Scientist: The target is a type 1 fimbrial protein from Dyella.

Target sequence: MGTHMNSEMTGPDTFTSATGFSISLNDCPAGMDSIQYQIDPVTSVVNSANSVVALDGSSTATGVGIQLLDNKGTAALPLSTPITFHGYNQNVGGNYSIPLKARYYQTGDRVGAGKANTSVTFTMAYD

Starting minibinder: MLSEEEVEEIFEEYGEDAVEVMEEKLSEEDKEAFRESSVVARSDSGRILRYGPLSYSEEKGRRILRYLLRLVLN

Predicted starting complex, target first:
């Protein structure tokens, strides 16, 4: 988390530009009714309405969390609840990608710069 | 496989190295099971993630796999 993070966050509930990431699902079997996934923070939830989670213990930044977002970066990604992956083709299975976004989110009155990382568990369920 | 409590303890103790430590604690049988259904997360702007397998189970006729994802946004 660098100098740009401080300039983009100008008070509580402000945030940086979102970073895109994707979760690749490799060699999924054919013939399942659906694929669902769920993301759970390993750390605490700082702001549940906006899906902001605390940084991990290796982090040195203060006054920030990480917000998880949908692929458009416009809606908070629901945490701790199943989400149906709509791209699954049950006739063939194969390889898939879940595109998502995340960004730093100011949670305190001031931001202390530093390392800012977190961890989540990703749960897949095949029905 | 590692429990969620064990995962939390490893992150508290090892920080950035936690994913590598978790991978070292898995048996070769566990590692092989997860390689065939592996999940990879990647950032558009840099490395987001390593994952570590946590568990596999079948509940109510569902196959359930859990993975650890580390998010590094830079």
């Amino acid at each position: 988390m660098g100098t740009h993070m401080n300039s983009e966050m100008t008070g509580p509930d402000t945030f940086t530009s979102a970073t895109g990431f994707s979760i690749s699902l490799n060699d999924c079997p054919a013939g399942m009714d659906s694929i669902q996934y769920q993301i759970d923070p390993v750390t605490s939830v700082v702001n549940s309405a906006n899906s902001v989670v605390a940084l991990d213990g290796s982090s040195t930044a203060t006054g920030v969390g990480i917000q998880l977002l949908d692929n458009k970066g416009t809606a908070a990604l629901p945490l701790s609840t199943p989400i149906t992956f709509h791209g699954y083709n049950q006739n063939v299975g194969g390889n898939y990608s879940i595109p998502l976004k995340a960004r730093y989110y100011q949670t305190g009155d001031r931001v202390g710069a530093g390392k800012a990382n977190t961890s989540v568990t990703f749960t897949m369920a095949y029905d | 496989m590692l429990s969620e409590e064990e995962v939390e303890e490893i992150f508290e103790e090892y920080g950035e190295d936690a994913v590598e430590v978790m991978e070292e604690k898995l048996s070769e049988e566990d590692k092989e099971a997860f390689r065939e259904s592996s999940v990879v997360a990647r950032s558009d702007s840099g490395r987001i993630l390593r994952y570590g397998p946590l568990s596999y189970s079948e509940e109510k006729g569902r196959r359930i796999l859990r993975y650890l994802l580390r998010l590094v946004l830079n």

Every structure and binding outcome here is computed, not measured.

The first step combines binder mutations V40T, R63A, I64M and L71S, all in strands, where no contacts can be assigned because the start has no reliable pose. Do they favour binding or disfavour it?

Colleague: They're predicted to disfavour it. The variant has no reliable pose either, so contacts can't explain why. We keep the start.

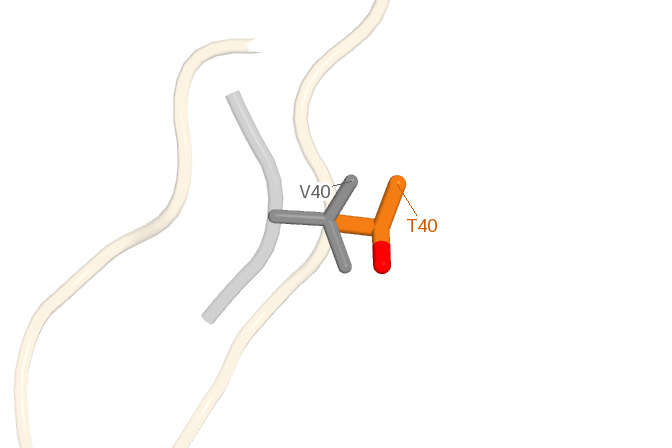
V40T, with the old binder laid onto the new pose, the old side chain gray and the new orange; target residues, otherwise blue, are too distant to appear. Dashes in these pictures mark polar contacts in a single prediction; the description keeps to bonds found in a majority of the models.

Scientist: Can you tell me whether Y67F, removing a hydroxyl in binder strand 3, improves or worsens binding?

Colleague: Neither; it looks neutral in the prediction. Placement remains uncertain, and the mutation isn't kept.

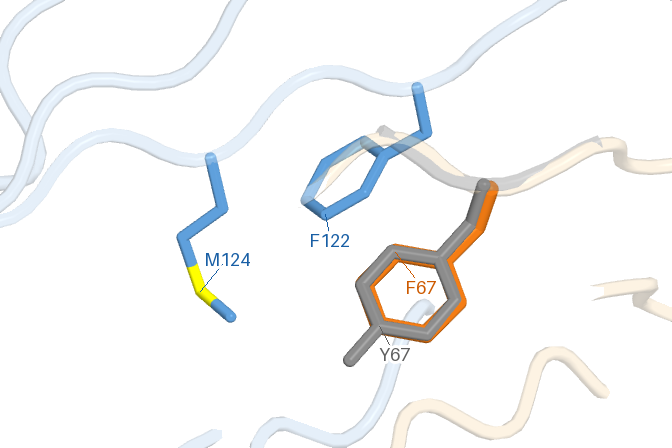
Y67F with target F122 and M124.

Scientist: Is L65F, in the same strand, better, worse or the same as the start?

Colleague: Far better, as modelled, and it becomes the best design so far. A definite pose appears, with F65 making a backbone hydrogen bond to target M124 and resting against target Y126. Aromatic packing probably helps align the two strands.

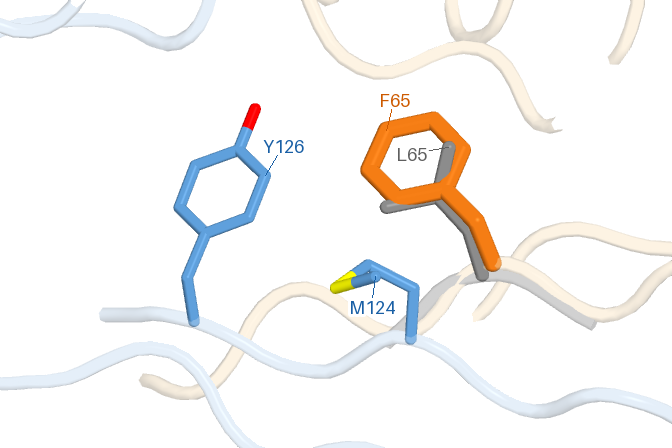
L65F with target M124 and Y126.

Scientist: Binder loop residue S38 now touches target D27, and R66 in strand 3 lies against target T121 and T123. Do S38G and R66D favour binding or disfavour it?

Colleague: They strongly disfavour predicted binding, and the pose becomes uncertain. Glycine may loosen the loop, while aspartate may be too short to cover the threonines.

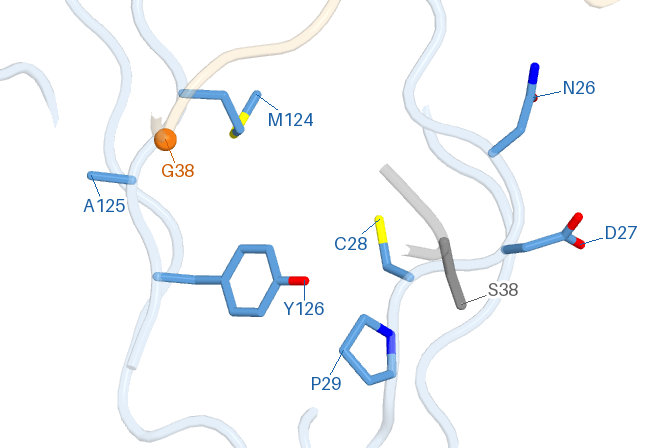
S38G laid onto the earlier pose, with target residues including N26, D27 and Y126.

Scientist: Does R66Q improve or worsen binding when paired with D44N, at a loop residue touching target F21?

Colleague: The pair worsens it in the model, leaving no dependable placement. Both mutations remove a charge, but their effects can't be separated.

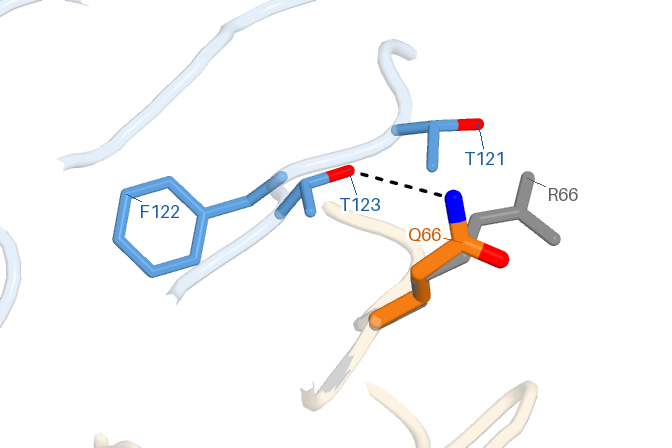
R66Q with target T121, F122 and T123.

Scientist: Binder E4, in helix 1, touches target V42. Is E4V better, worse or the same as the best design so far?

Colleague: About the same, computationally, so it isn't kept. Valine preserves that contact, and binder S38 gains a hydrogen bond to target N26 without evident benefit.

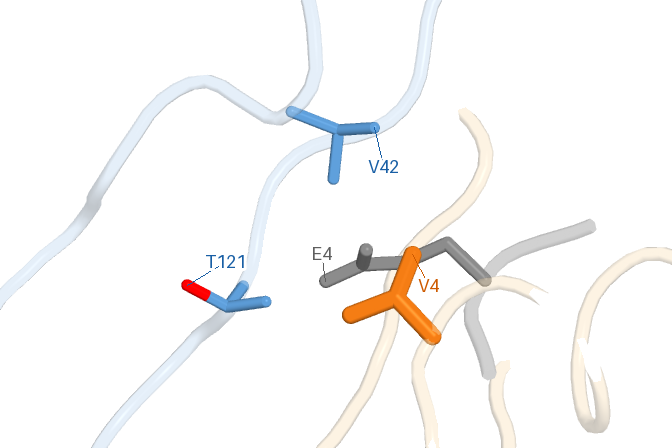
E4V with target V42 and T121.

Scientist: Next come E4F, A41W, R42H and R62L. In binder strand 1, A41 meets target I23 and R42 grazes target S22 through S24; in strand 3, R62 hydrogen-bonds to target Q36. Does this set favour binding or disfavour it?

Colleague: It's expected to disfavour it. W41 still meets I23, H42 pairs backbones with S22, and L62 touches target D127. But the Q36 bond disappears, and F4 leaves target V42, only brushing target S119. Those losses may outweigh the gains.

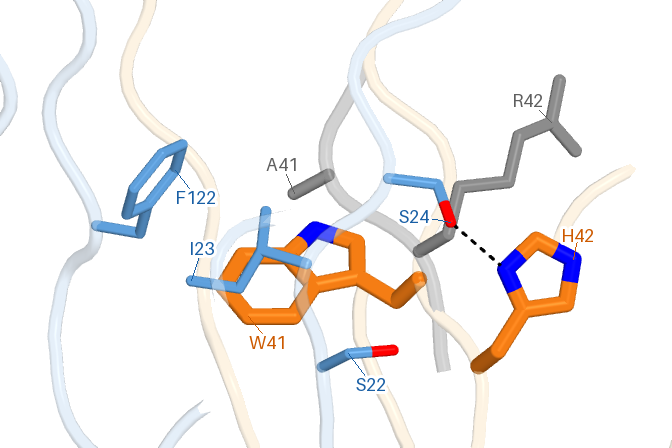
A41W and R42H, the old binder laid onto the new pose, with target S22, I23, S24 and F122.

Scientist: Binder L71 sits against target F21 and T118, while loop residue S45 has no consistent partner. Do R42K, S45T, F65Y and L71I improve or worsen binding?

Colleague: They worsen predicted binding. K42 pairs backbones with target S22, T45 grazes target T19, and Y65 keeps phenylalanine's contacts. I71 holds T118 but swaps F21 for target V120, and binder E4 leaves target V42. Isoleucine's branching may fit less well, though it isn't tested alone.

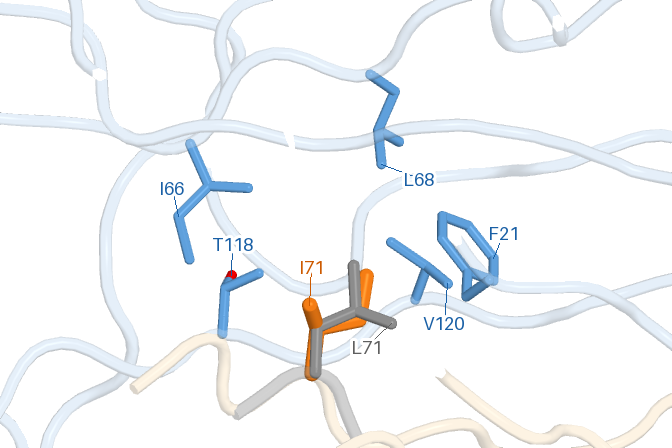
L71I with target F21, I66, L68, T118 and V120.

Scientist: Binder Y67 meets target F122 through both packing and a backbone hydrogen bond. Is Y67P, with E4H in the helix, better, worse or the same?

Colleague: Far worse in the prediction, with no trustworthy pose. Proline lacks a backbone amide hydrogen and suits strands poorly, so it probably disrupts the pairing, though E4H may contribute.

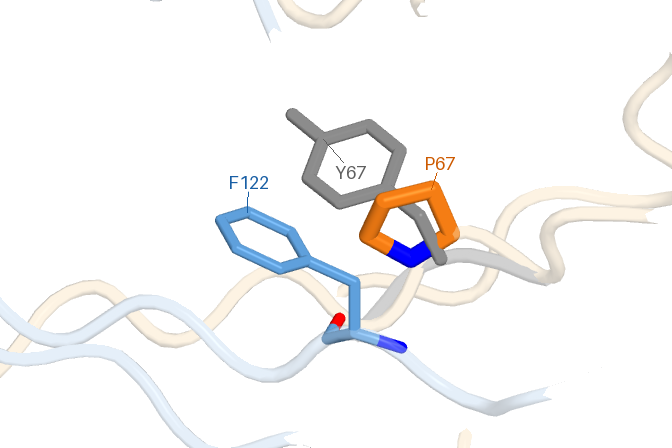
Y67P with target F122.

Scientist: Do S45D in the loop and F65E, replacing the ring against target Y126, favour binding or disfavour it?

Colleague: They disfavour it, as modelled. D45 brushes target T19, and E65 keeps the backbone bond to target M124 but loses Y126. Binder V39 gains target F122, while binder E4 loses target V42. The missing aromatic packing is a plausible cause.

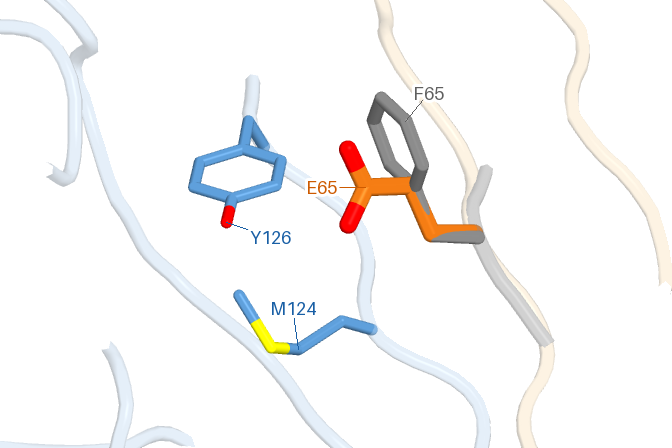
F65E with target M124 and Y126.

Scientist: Binder E8 lies near target D56, loop residue G46 has no regular contact, and R63 and L71 pair backbones with target Y126 and T118. Do E8K, G46V, R63Q and L71K improve or worsen binding?

Colleague: They're predicted to worsen it greatly, and placement becomes unclear. K8 should relieve charge repulsion, but lysine in position 71's hydrophobic surroundings, or a stiffer loop, could cost more.

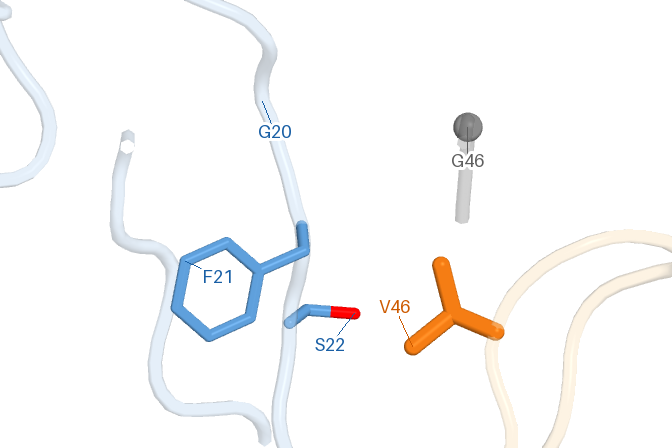
G46V laid onto the earlier pose, with target G20, F21 and S22.

Scientist: Binder L69, in strand 3, nestles among target I23, V120 and F122. Is L69Y better, worse or the same?

Colleague: Far worse by prediction; this mutation alone leaves no reliable pose. Tyrosine is probably too bulky or polar for that hydrophobic spot.

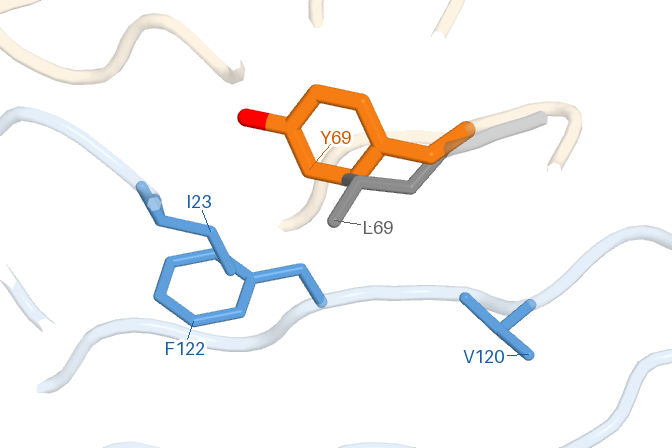
L69Y with target I23, V120 and F122.

Scientist: Do A41L, beside target I23, and R66E, over target T121 and T123, favour binding or disfavour it?

Colleague: They sharply disfavour modelled binding, with no settled placement. Size at binder position 41 is a doubtful explanation, since tryptophan retains a pose. Every R66 replacement accompanies a lost pose, suggesting that arginine matters, although none is isolated.

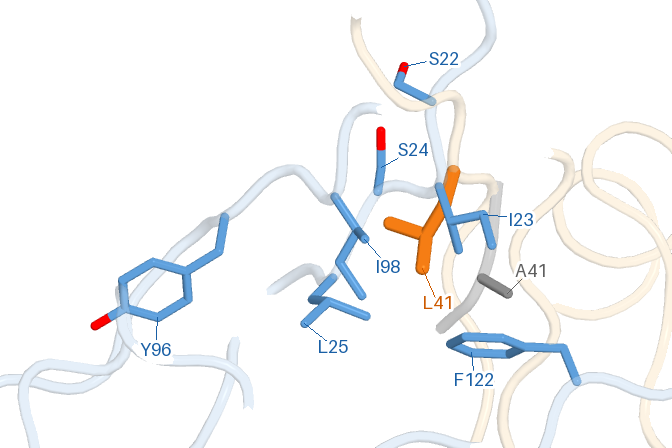
A41L laid onto the earlier pose, with target residues including I23, L25 and F122.

Scientist: Binder loop residue S37 grazes target Y126, and binder L68 only skims target V42, S119 and V120. Do S37Y and L68F improve or worsen binding?

Colleague: They greatly improve predicted binding, and both join L65F in the best design so far. Y37 makes a hydrogen bond involving backbone with Y126, and F68 settles against V42 and S119. Binder V39, V40 and A41 also gain contacts with target Y126, M124 and S24, respectively. The rings may fill loosely occupied space, though neither earns separate credit.

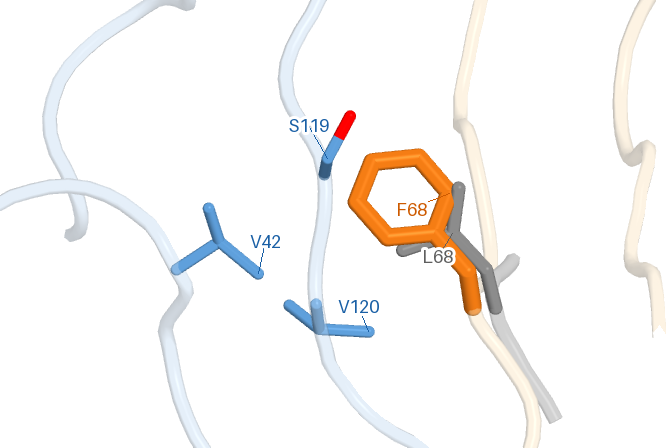
L68F with target V42, S119 and V120.

Scientist: Now take E4V, S45D, E59K and L71F. Binder E4 touches target V42, L71 touches target F21 and T118, and neither S45 nor strand 2's E59 has a steady partner. Is this variant better, worse or the same?

Colleague: Better in the model, so all four are kept. F71 retains leucine's contacts and adds target L68, A102 and V120. V4 still touches V42, while D45 and K59 remain unengaged. Binder Y37 trades its hydrogen bond for packing against target P29 and Y126, and binder V39 loses target L25 and N26. Fuller hydrophobic packing by F71 is a likely but unisolated explanation.

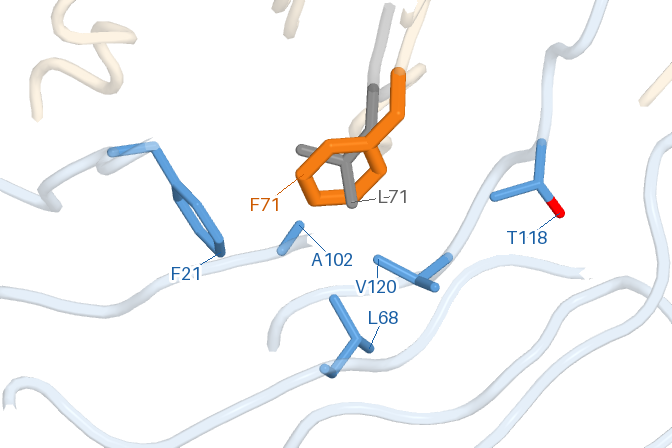
L71F with target F21, L68, A102, T118 and V120.

Scientist: Binder S43, in strand 1, brushes target G20 and F21, and F65 rests on target Y126. Do S43A and F65M favour binding or disfavour it?

Colleague: They heavily disfavour computed binding and leave the pose unresolved. Losing the ring may be responsible, but the F65E variant retains a pose, so serine's hydroxyl could matter too.

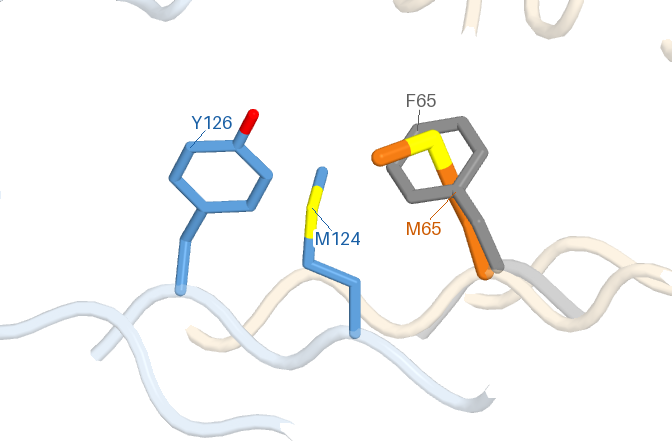
F65M with target M124 and Y126.

Scientist: Which design is best overall?

Colleague: The one carrying E4V, S37Y, S45D, E59K, L65F, L68F and L71F. It has a confidently modelled interface and is predicted to bind far better than the start.

Final sequence: MLSVEEVEEIFEEYGEDAVEVMEEKLSEEDKEAFREYSVVARSDDGRILRYGPLSYSEKKGRRIFRYFLRFVLN

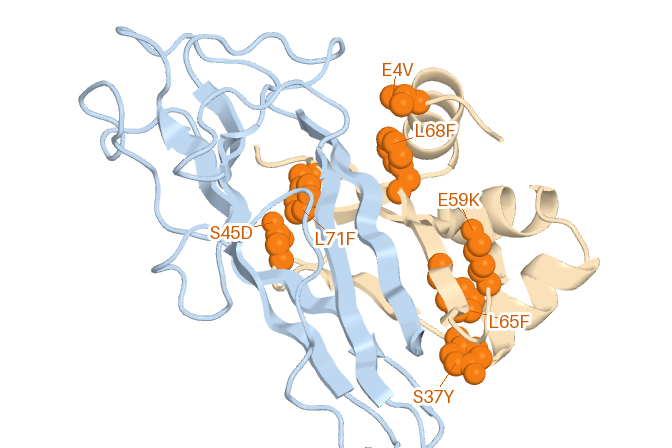
The final complex, target pale blue and binder pale orange, with side chains that differ from the start as orange spheres.

Scientist: What does this target want from a binder?

Colleague: The predictions favour backbone pairing along two stretches. Binder positions 63, 65, 67, 69, 71 and 73 follow the target from Y126 back to A116, while binder 38, 40, 42 and 44 follow it from N26 back to G20.

On that framework, they favour phenylalanine at binder 65 against target Y126, the clearest single gain. Combined mutations also support phenylalanine at 68 against target V42 and S119, phenylalanine at 71 in the hydrophobic patch around target F21, and tyrosine at 37 beside target P29. Binder 69 suits leucine, and 66 appears to suit arginine. Binder R62 and R70 add salt bridges to target D127 and D56.

The predictions argue against tyrosine at binder 69 and, less directly, against proline in the pairing strand, acidic residues at 66, lysine at 71 and losing the ring at 65.